User: The target is a bacterial AraC-like DNA-binding protein.

Target sequence: MLKSPYEIDCIHYAREYLTKNIHTPPSLAELAKIAGINEFKLKNGFKELFDTTVFGYLSEVKLTEAKEQLLSGLAIKVISENMGYSSVQHFSTAFSKKFGISPGKVKMN

Starting nanobody: DVQLVESGGGVVQPGGSLRLSCVASGYDLSDSTVGWYRQAPGKEREKVAHIIIGGFLNYADSAKGRFTISRDESKNTVYLQMNSLRPEDTAAYYCRAKDYYTGVEYWGQGTLVTVSS

The predicted pose of the binder on its target:
């Protein structure tokens, strides 16, 4: 469902905020307040405009940055903790699902 | 006057490869979520692969590991490299762009892909 120009700007602001705050991400409720739009409109508008969920987008940004950090030589455990994963195992699962290879194999290259 | 024109479809044997192209005119694809949908006869149109805002690649489960989406901004073109094709990949493939700021969708007319021996 299309939104007013004001609401569209709020959703773009929310996306930019997420991109700048991947290490300390807000909750959905916090993000909605920061963006100036209610949680329902944020969730639905984000999906309508960008074809991804709010936290799906956050995951894309995190895993892309994680891959760069692996290539630069940071330890897998450090990256997992910095990106807010509950364990190296959860990080490795998410990373492998997105990139098709494990973090360990990326680091050995 | 926005046009999306697909090409590269055809008939191929199982295990084969095809590369689809979608060229846009009158519209800058970088302003949109751009990608590919497909529709087999008697079925609903389904997402195959998108490039979403921020440049991240998003694939349907049926496409992961076999298909690769990419974009050439200098040619205003999006591609779908399809490898290890199976008979169930037989469909009309459609290019779609959805503008980040207006929510307007643009669709191509489609290109046919047939995977059969």

Advisor: Every structure and effect here is computed, not measured, with each outcome resting on how a structure prediction model rates the interface.

User: Numbering each chain sequentially, not by an antibody scheme, what does I52L+Y100W do for the binder?

Advisor: I52 in CDR2 rests against target T52 and E60, while Y100 in CDR3 lies on target F50 and hydrogen-bonds through its backbone to target H12. Predicted binding is improved, making this mutant the incumbent, the design that further mutations build on. L52 keeps only the E60 contact, and W100 keeps both of tyrosine's partners. The larger ring may cover F50 better, but either mutation could be responsible.

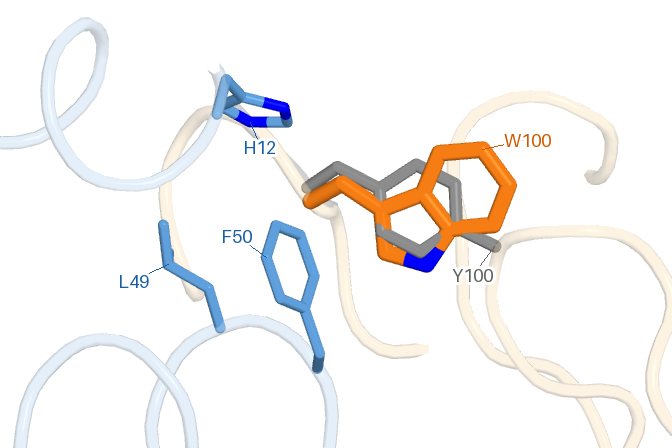
Y100W beside target H12, L49 and F50, with the old side chain gray, the new one orange and target residues blue. Throughout, dashed lines are the polar contacts of just the one model drawn; a bond that most other predictions lack is treated as absent in the text.

User: What about L52Y+I53F?

Advisor: L52 touches target E60, and its CDR2 neighbor I53 nestles among target R15, F50 and Y57. The mutant is far less likely to bind, by the model, so the incumbent stays. No reliable binding arrangement emerges. Two adjacent aromatic rings may be too bulky for a surface that accommodates smaller aliphatic chains.

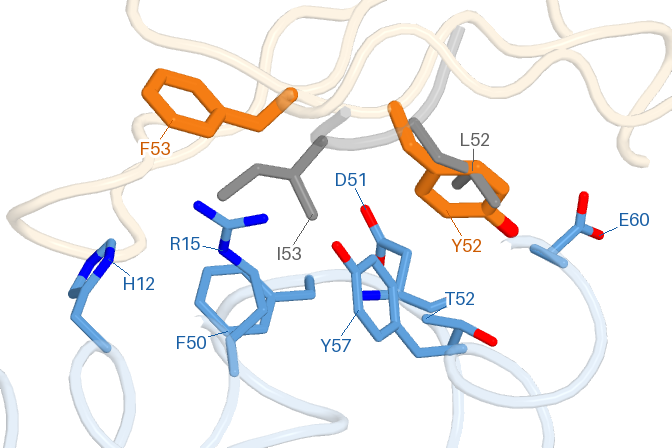
L52Y+I53F overlaid on the incumbent's pose, near target R15, F50, T52, Y57 and E60.

User: How does L52I+N58Q+W100Y fare?

Advisor: This restores the starting residues where L52 meets target E60 and W100 meets target H12 and F50, and lengthens N58 in CDR2, which only grazes E60. Predicted binding is essentially unchanged, and the incumbent is kept. I52 touches target T52, Y100 retains tryptophan's partners, and Q58 hydrogen-bonds to target T52 and E60. The longer amide's reach may offset what the two reversions cost.

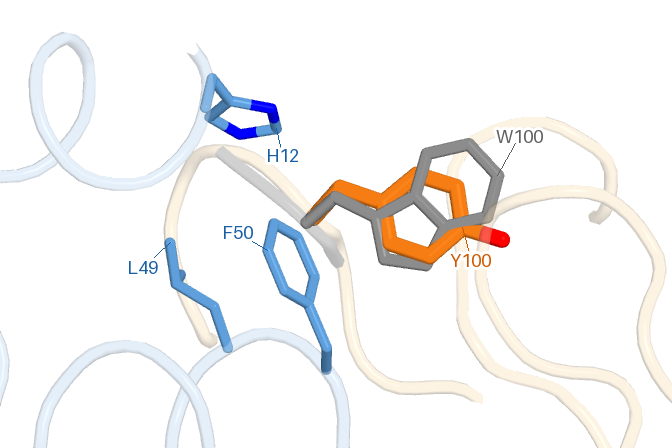
W100Y with target H12, L49 and F50.

User: And I53P+G103T?

Advisor: I53 sits against target R15, F50 and Y57, while G103 in CDR3 brushes target L49. The pair is predicted to be severely damaging and is dropped. The model cannot place this binder with confidence. Proline restricts the backbone and removes its amide hydrogen, while threonine takes away glycine's flexibility, so either loop might be distorted.

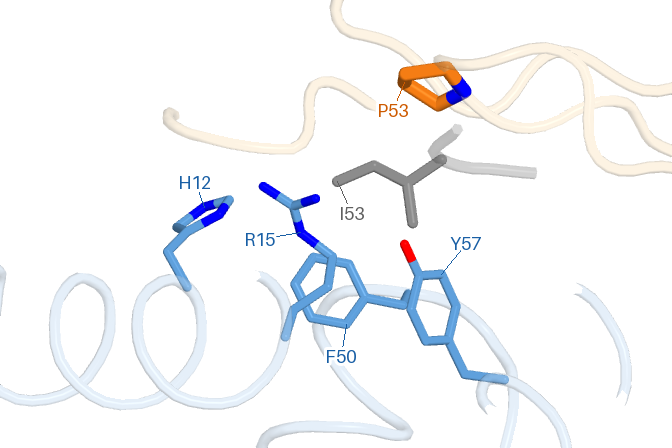
I53P with target H12, R15, F50 and Y57.

User: What happens with I53V+R96K+W100L?

Advisor: I53 and W100 both lean on target F50, among their other partners, and R96 in CDR3 forms a salt bridge with target D51. The modelled interaction gets much weaker, and the incumbent stands. There is no dependable structure to read contacts from. Each mutation preserves charge or hydrophobicity but shrinks the side chain, which could loosen several contacts at once.

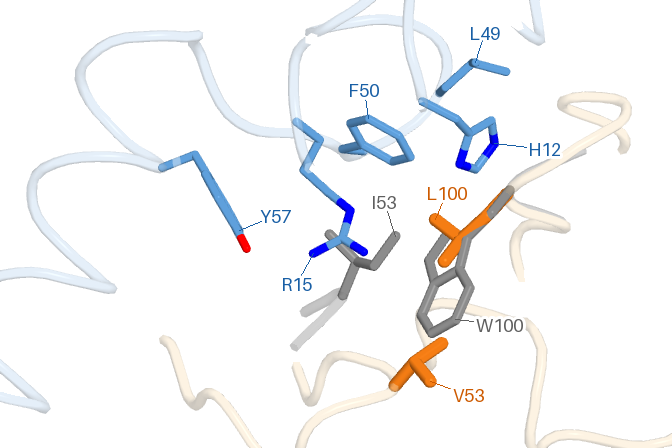
W100L and I53V superimposed on the incumbent's pose, with target H12, R15, L49, F50 and Y57.

User: What does F56Y+N58H+R96N do?

Advisor: F56 in CDR2 lies across target Y57, E60, V61 and T64, N58 skims target E60, and R96 pairs with target D51. The predicted effect is strongly negative, so nothing is carried forward. The binder's placement becomes uncertain. Asparagine cannot form the salt bridge, and tyrosine's hydroxyl may be awkward to bury, though their effects cannot be separated here.

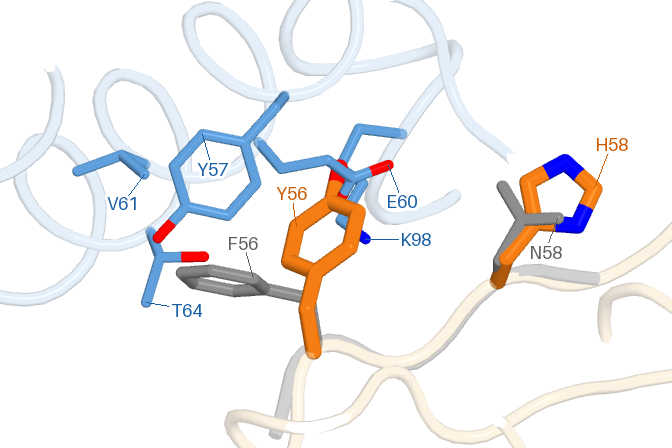
F56Y and N58H laid onto the incumbent's pose, with target Y57, E60, V61, T64 and K98.

User: How about F56S+L57I?

Advisor: F56 covers that same patch around target V61, and the backbone of binder L57 hydrogen-bonds to target K98. Predicted binding is greatly reduced, leaving the incumbent in place. The model finds no convincing complex. Small, polar serine probably leaves the patch uncovered, and isoleucine's branching near the backbone might also disturb the hydrogen bond.

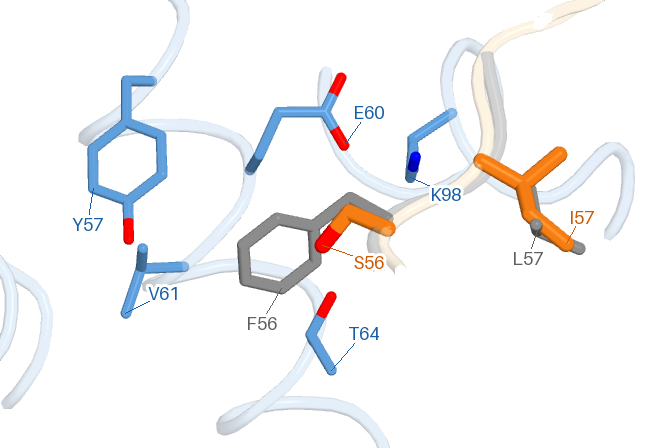
F56S+L57I overlaid on the incumbent's pose, with target Y57, E60, V61, T64 and K98.

User: And F56I alone?

Advisor: This replaces the ring that touches target Y57, E60, V61 and T64 with a branched aliphatic chain. The modelled interaction gets stronger, and the mutant becomes the incumbent. I56 holds E60, V61 and T64 but releases Y57, which gains a hydrogen bond to the backbone of binder I53. Binder T33 and L52 lose their packing against target D51 and E60, respectively. A ring is evidently unnecessary here, and a more compact hydrophobic residue may let CDR2 settle into a better position.

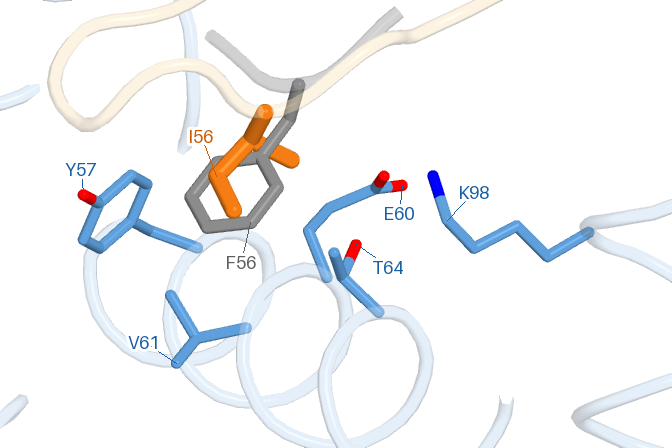
F56I with target Y57, E60, V61, T64 and K98.

User: What comes of D31R+G55D+L57Q?

Advisor: Neither D31 in CDR1 nor G55 in CDR2 touches the target consistently, and L57 bonds to target K98 through its backbone. The combination is predicted to be advantageous, and all three mutations join the incumbent. Q57 keeps the backbone bond, while R31 and D55 still have no regular partner, so the contacts do not explain the gain. Altered surface charge or loop shape may contribute.

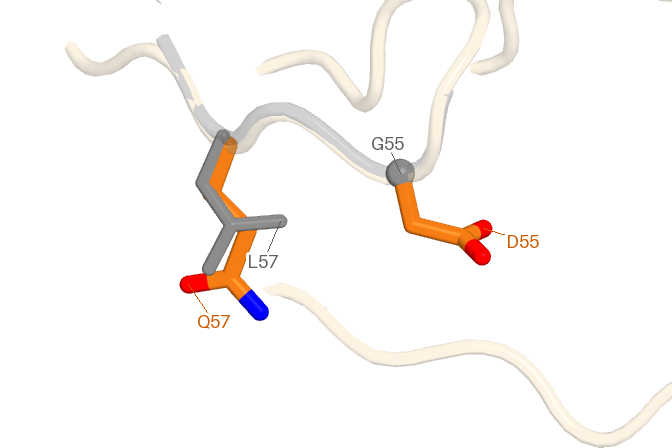
L57Q and G55D, with no target residue near enough to be drawn.

User: What is the effect of W100M?

Advisor: W100 rests on target F50, with its backbone bonded to target H12. The mutant is less likely to bind, by the model, so tryptophan stays. M100 preserves both interactions. Elsewhere, binder T33 gains packing with target F50 and a hydrogen bond to target D51, while binder I56 trades target T64 for Y57. Since the added contacts do not compensate, a broad, rigid ring probably suits F50 better than a flexible chain.

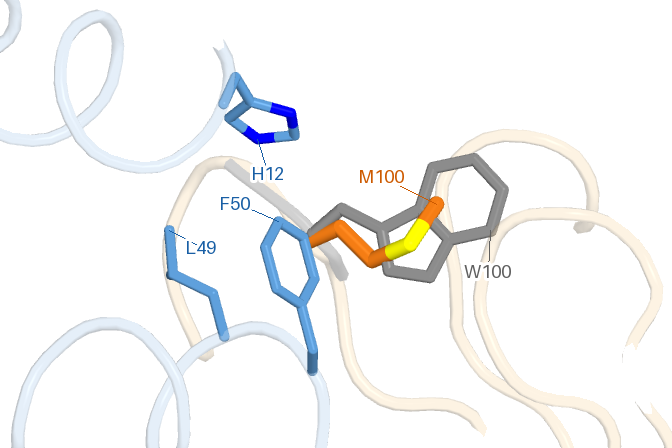
W100M with target H12, L49 and F50.

User: How does T33Y+I53L compare?

Advisor: T33 in CDR1 lightly touches target F50 and D51. I53 fits against target R15, F50 and Y57, with its backbone bonded to Y57. Predicted binding is sharply reduced, and the incumbent is retained. No trustworthy geometry results. Tyrosine may crowd the area around D51, or leucine's different branching may fit poorly where isoleucine sits.

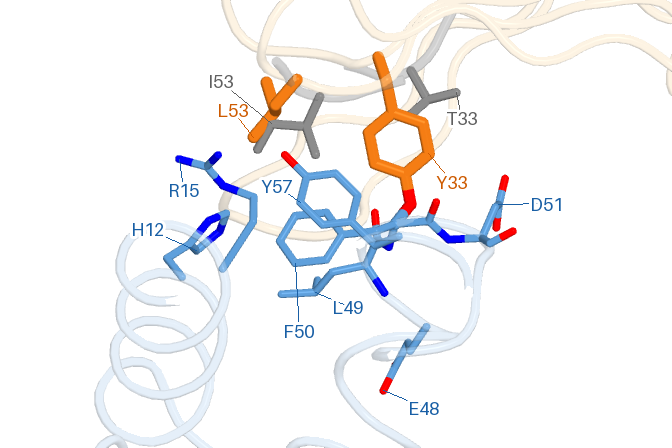
T33Y+I53L with target residues including R15, F50, D51 and Y57.

User: What about K98P in the binder?

Advisor: This CDR3 lysine hydrogen-bonds to the backbone of target E48 and forms a salt bridge with target D51. The mutation is predicted to be highly damaging and is not kept. The model no longer settles on a docking position. Proline cannot replace lysine's charged tip and may also bend the loop that carries binder W100 and Y101.

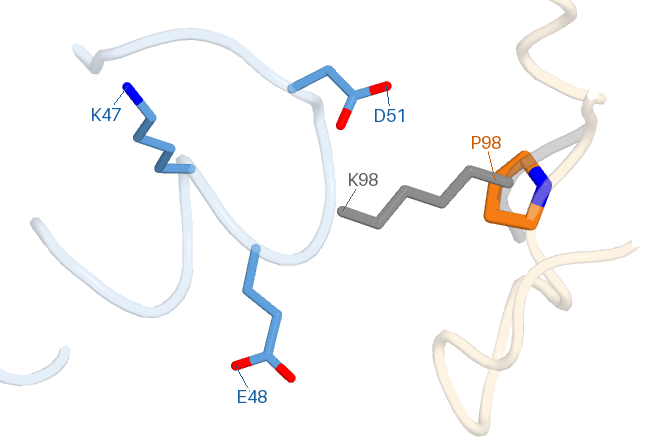
Binder K98P superimposed on the incumbent's pose, with target K47, E48 and D51.

User: And G54I+D99Q+G103L?

Advisor: All three make only glancing contact: G54 in CDR2 with target R15 and Y57, D99 in CDR3 with target L49, and G103 with target E48 and L49. The mutant is much less likely to bind, by the model, and is set aside. Its position on the target is unresolved. The glycines may allow tight turns or a close approach that bulky side chains prevent, though D99Q could also matter.

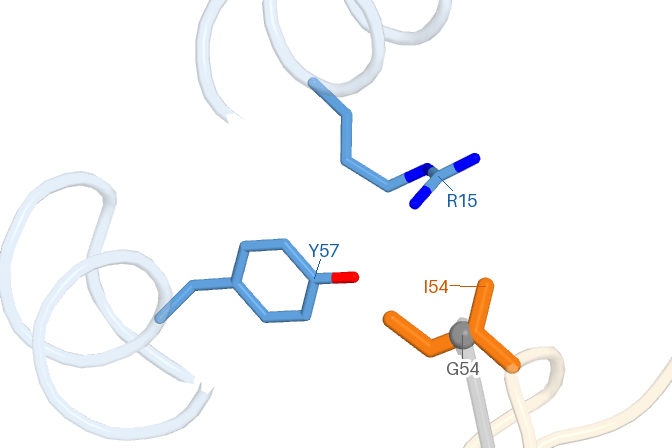
G54I laid onto the incumbent's pose, with target R15 and Y57.

User: What does Y101S+T102I change?

Advisor: In CDR3, Y101 lies against target H12, and T102 just reaches target L49. The predicted effect is negative, so the incumbent holds. S101 lacks the H12 contact and merely grazes target I8 and L49, while I102 remains at the fringe of L49. Losing the ring against histidine is a plausible cause, although the pair does not isolate it.

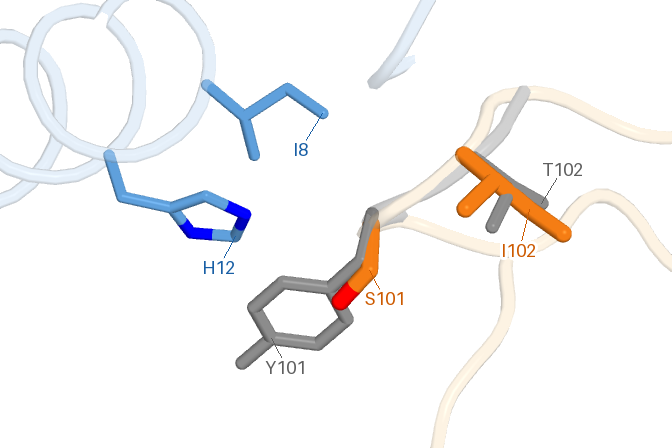
Y101S+T102I with target I8 and H12.

User: And Y101L by itself?

Advisor: Here only the tyrosine resting on target H12 is replaced. The modelled interaction gets far weaker, and Y101 stays. L101 still touches H12, which suggests that contact alone is insufficient and that tyrosine's flat ring or hydroxyl matters. The contacts do not explain why this mutant loses more than the serine-containing pair.

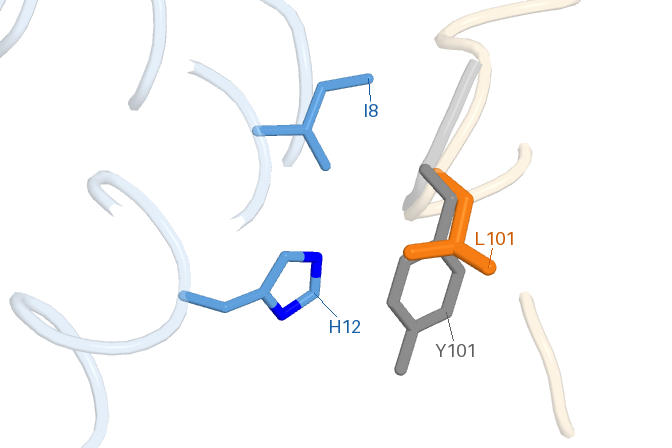
Y101L with target I8 and H12.

User: How does R96G fare?

Advisor: R96 supplies a salt bridge to target D51. The predicted effect is strongly negative, and arginine is kept. The model yields no credible bound structure. This mutation isolates position 96, suggesting that binder K98 alone cannot anchor D51, although glycine may also loosen the base of CDR3.

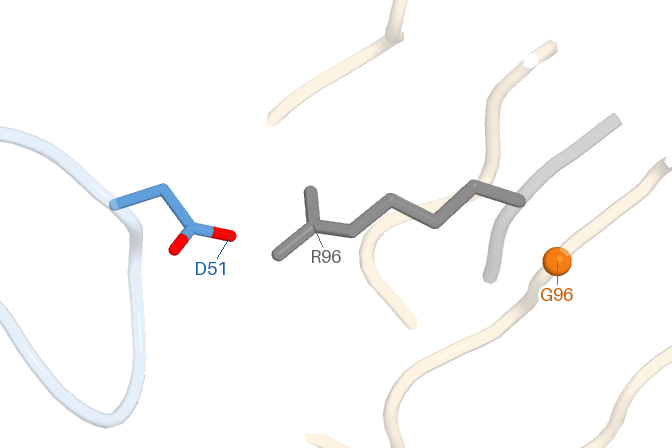
R96G with target D51.

User: What happens with I53N?

Advisor: I53 contacts target R15, F50 and Y57, and its backbone bonds to Y57. Predicted binding is greatly reduced, so the incumbent remains. The mutant cannot be positioned reliably. Asparagine is similar in size but polar, so it probably pays to shed water without replacing isoleucine's hydrophobic packing against the two rings.

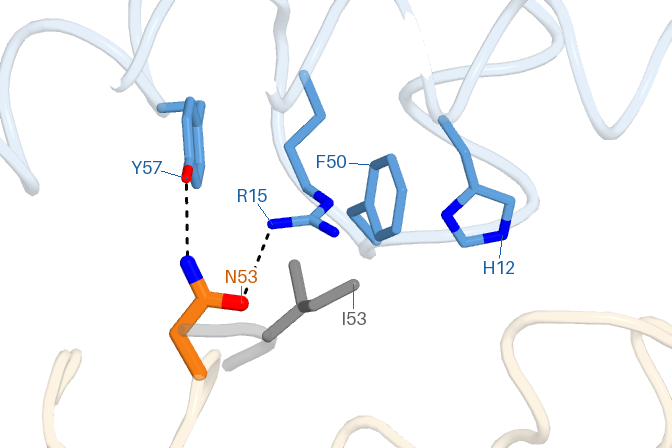
I53N with target H12, R15, F50 and Y57.

User: Which design is best overall?

Advisor: It is the incumbent carrying D31R+I52L+G55D+F56I+L57Q+Y100W, which by the model is far more likely to bind than the starting nanobody and has a confidently predicted interface.

Its sequence: DVQLVESGGGVVQPGGSLRLSCVASGYDLSRSTVGWYRQAPGKEREKVAHILIGDIQNYADSAKGRFTISRDESKNTVYLQMNSLRPEDTAAYYCRAKDWYTGVEYWGQGTLVTVSS

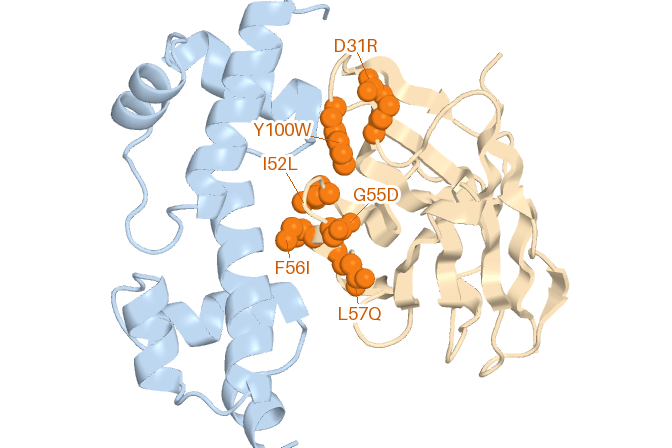
The whole final complex, with the target pale blue, the binder pale orange and side chains that differ from the start as orange spheres.

User: What does this target want from a binder?

Advisor: The predictions favor hydrophobic packing from CDR2 and CDR3 on a mostly helical surface, together with positive charge aimed at D51 in a target loop. In CDR2, that means isoleucine at 53 against target R15, F50 and Y57, and a compact hydrophobic residue such as isoleucine at 56 against target E60, V61 and T64. In CDR3, they favor R96 and K98 pairing with target D51, an aromatic residue at 100 on target F50, and tyrosine at 101 on target H12.

Hydrogen bonds complete the modelled interface, joining the backbone of binder Q57 to target K98, binder N58 to target E60, and the binder's framework K64 to the backbone of target K97. K64 also rests against target K98.

The predictions argue against polar asparagine at binder position 53, glycine at 96, proline at 98, and aliphatic substitutes for the rings at 100 and 101. Less certainly, because those mutations come in combinations, they also discourage serine at 56 and bulkier side chains at 33, 52, 53, 54 and 103.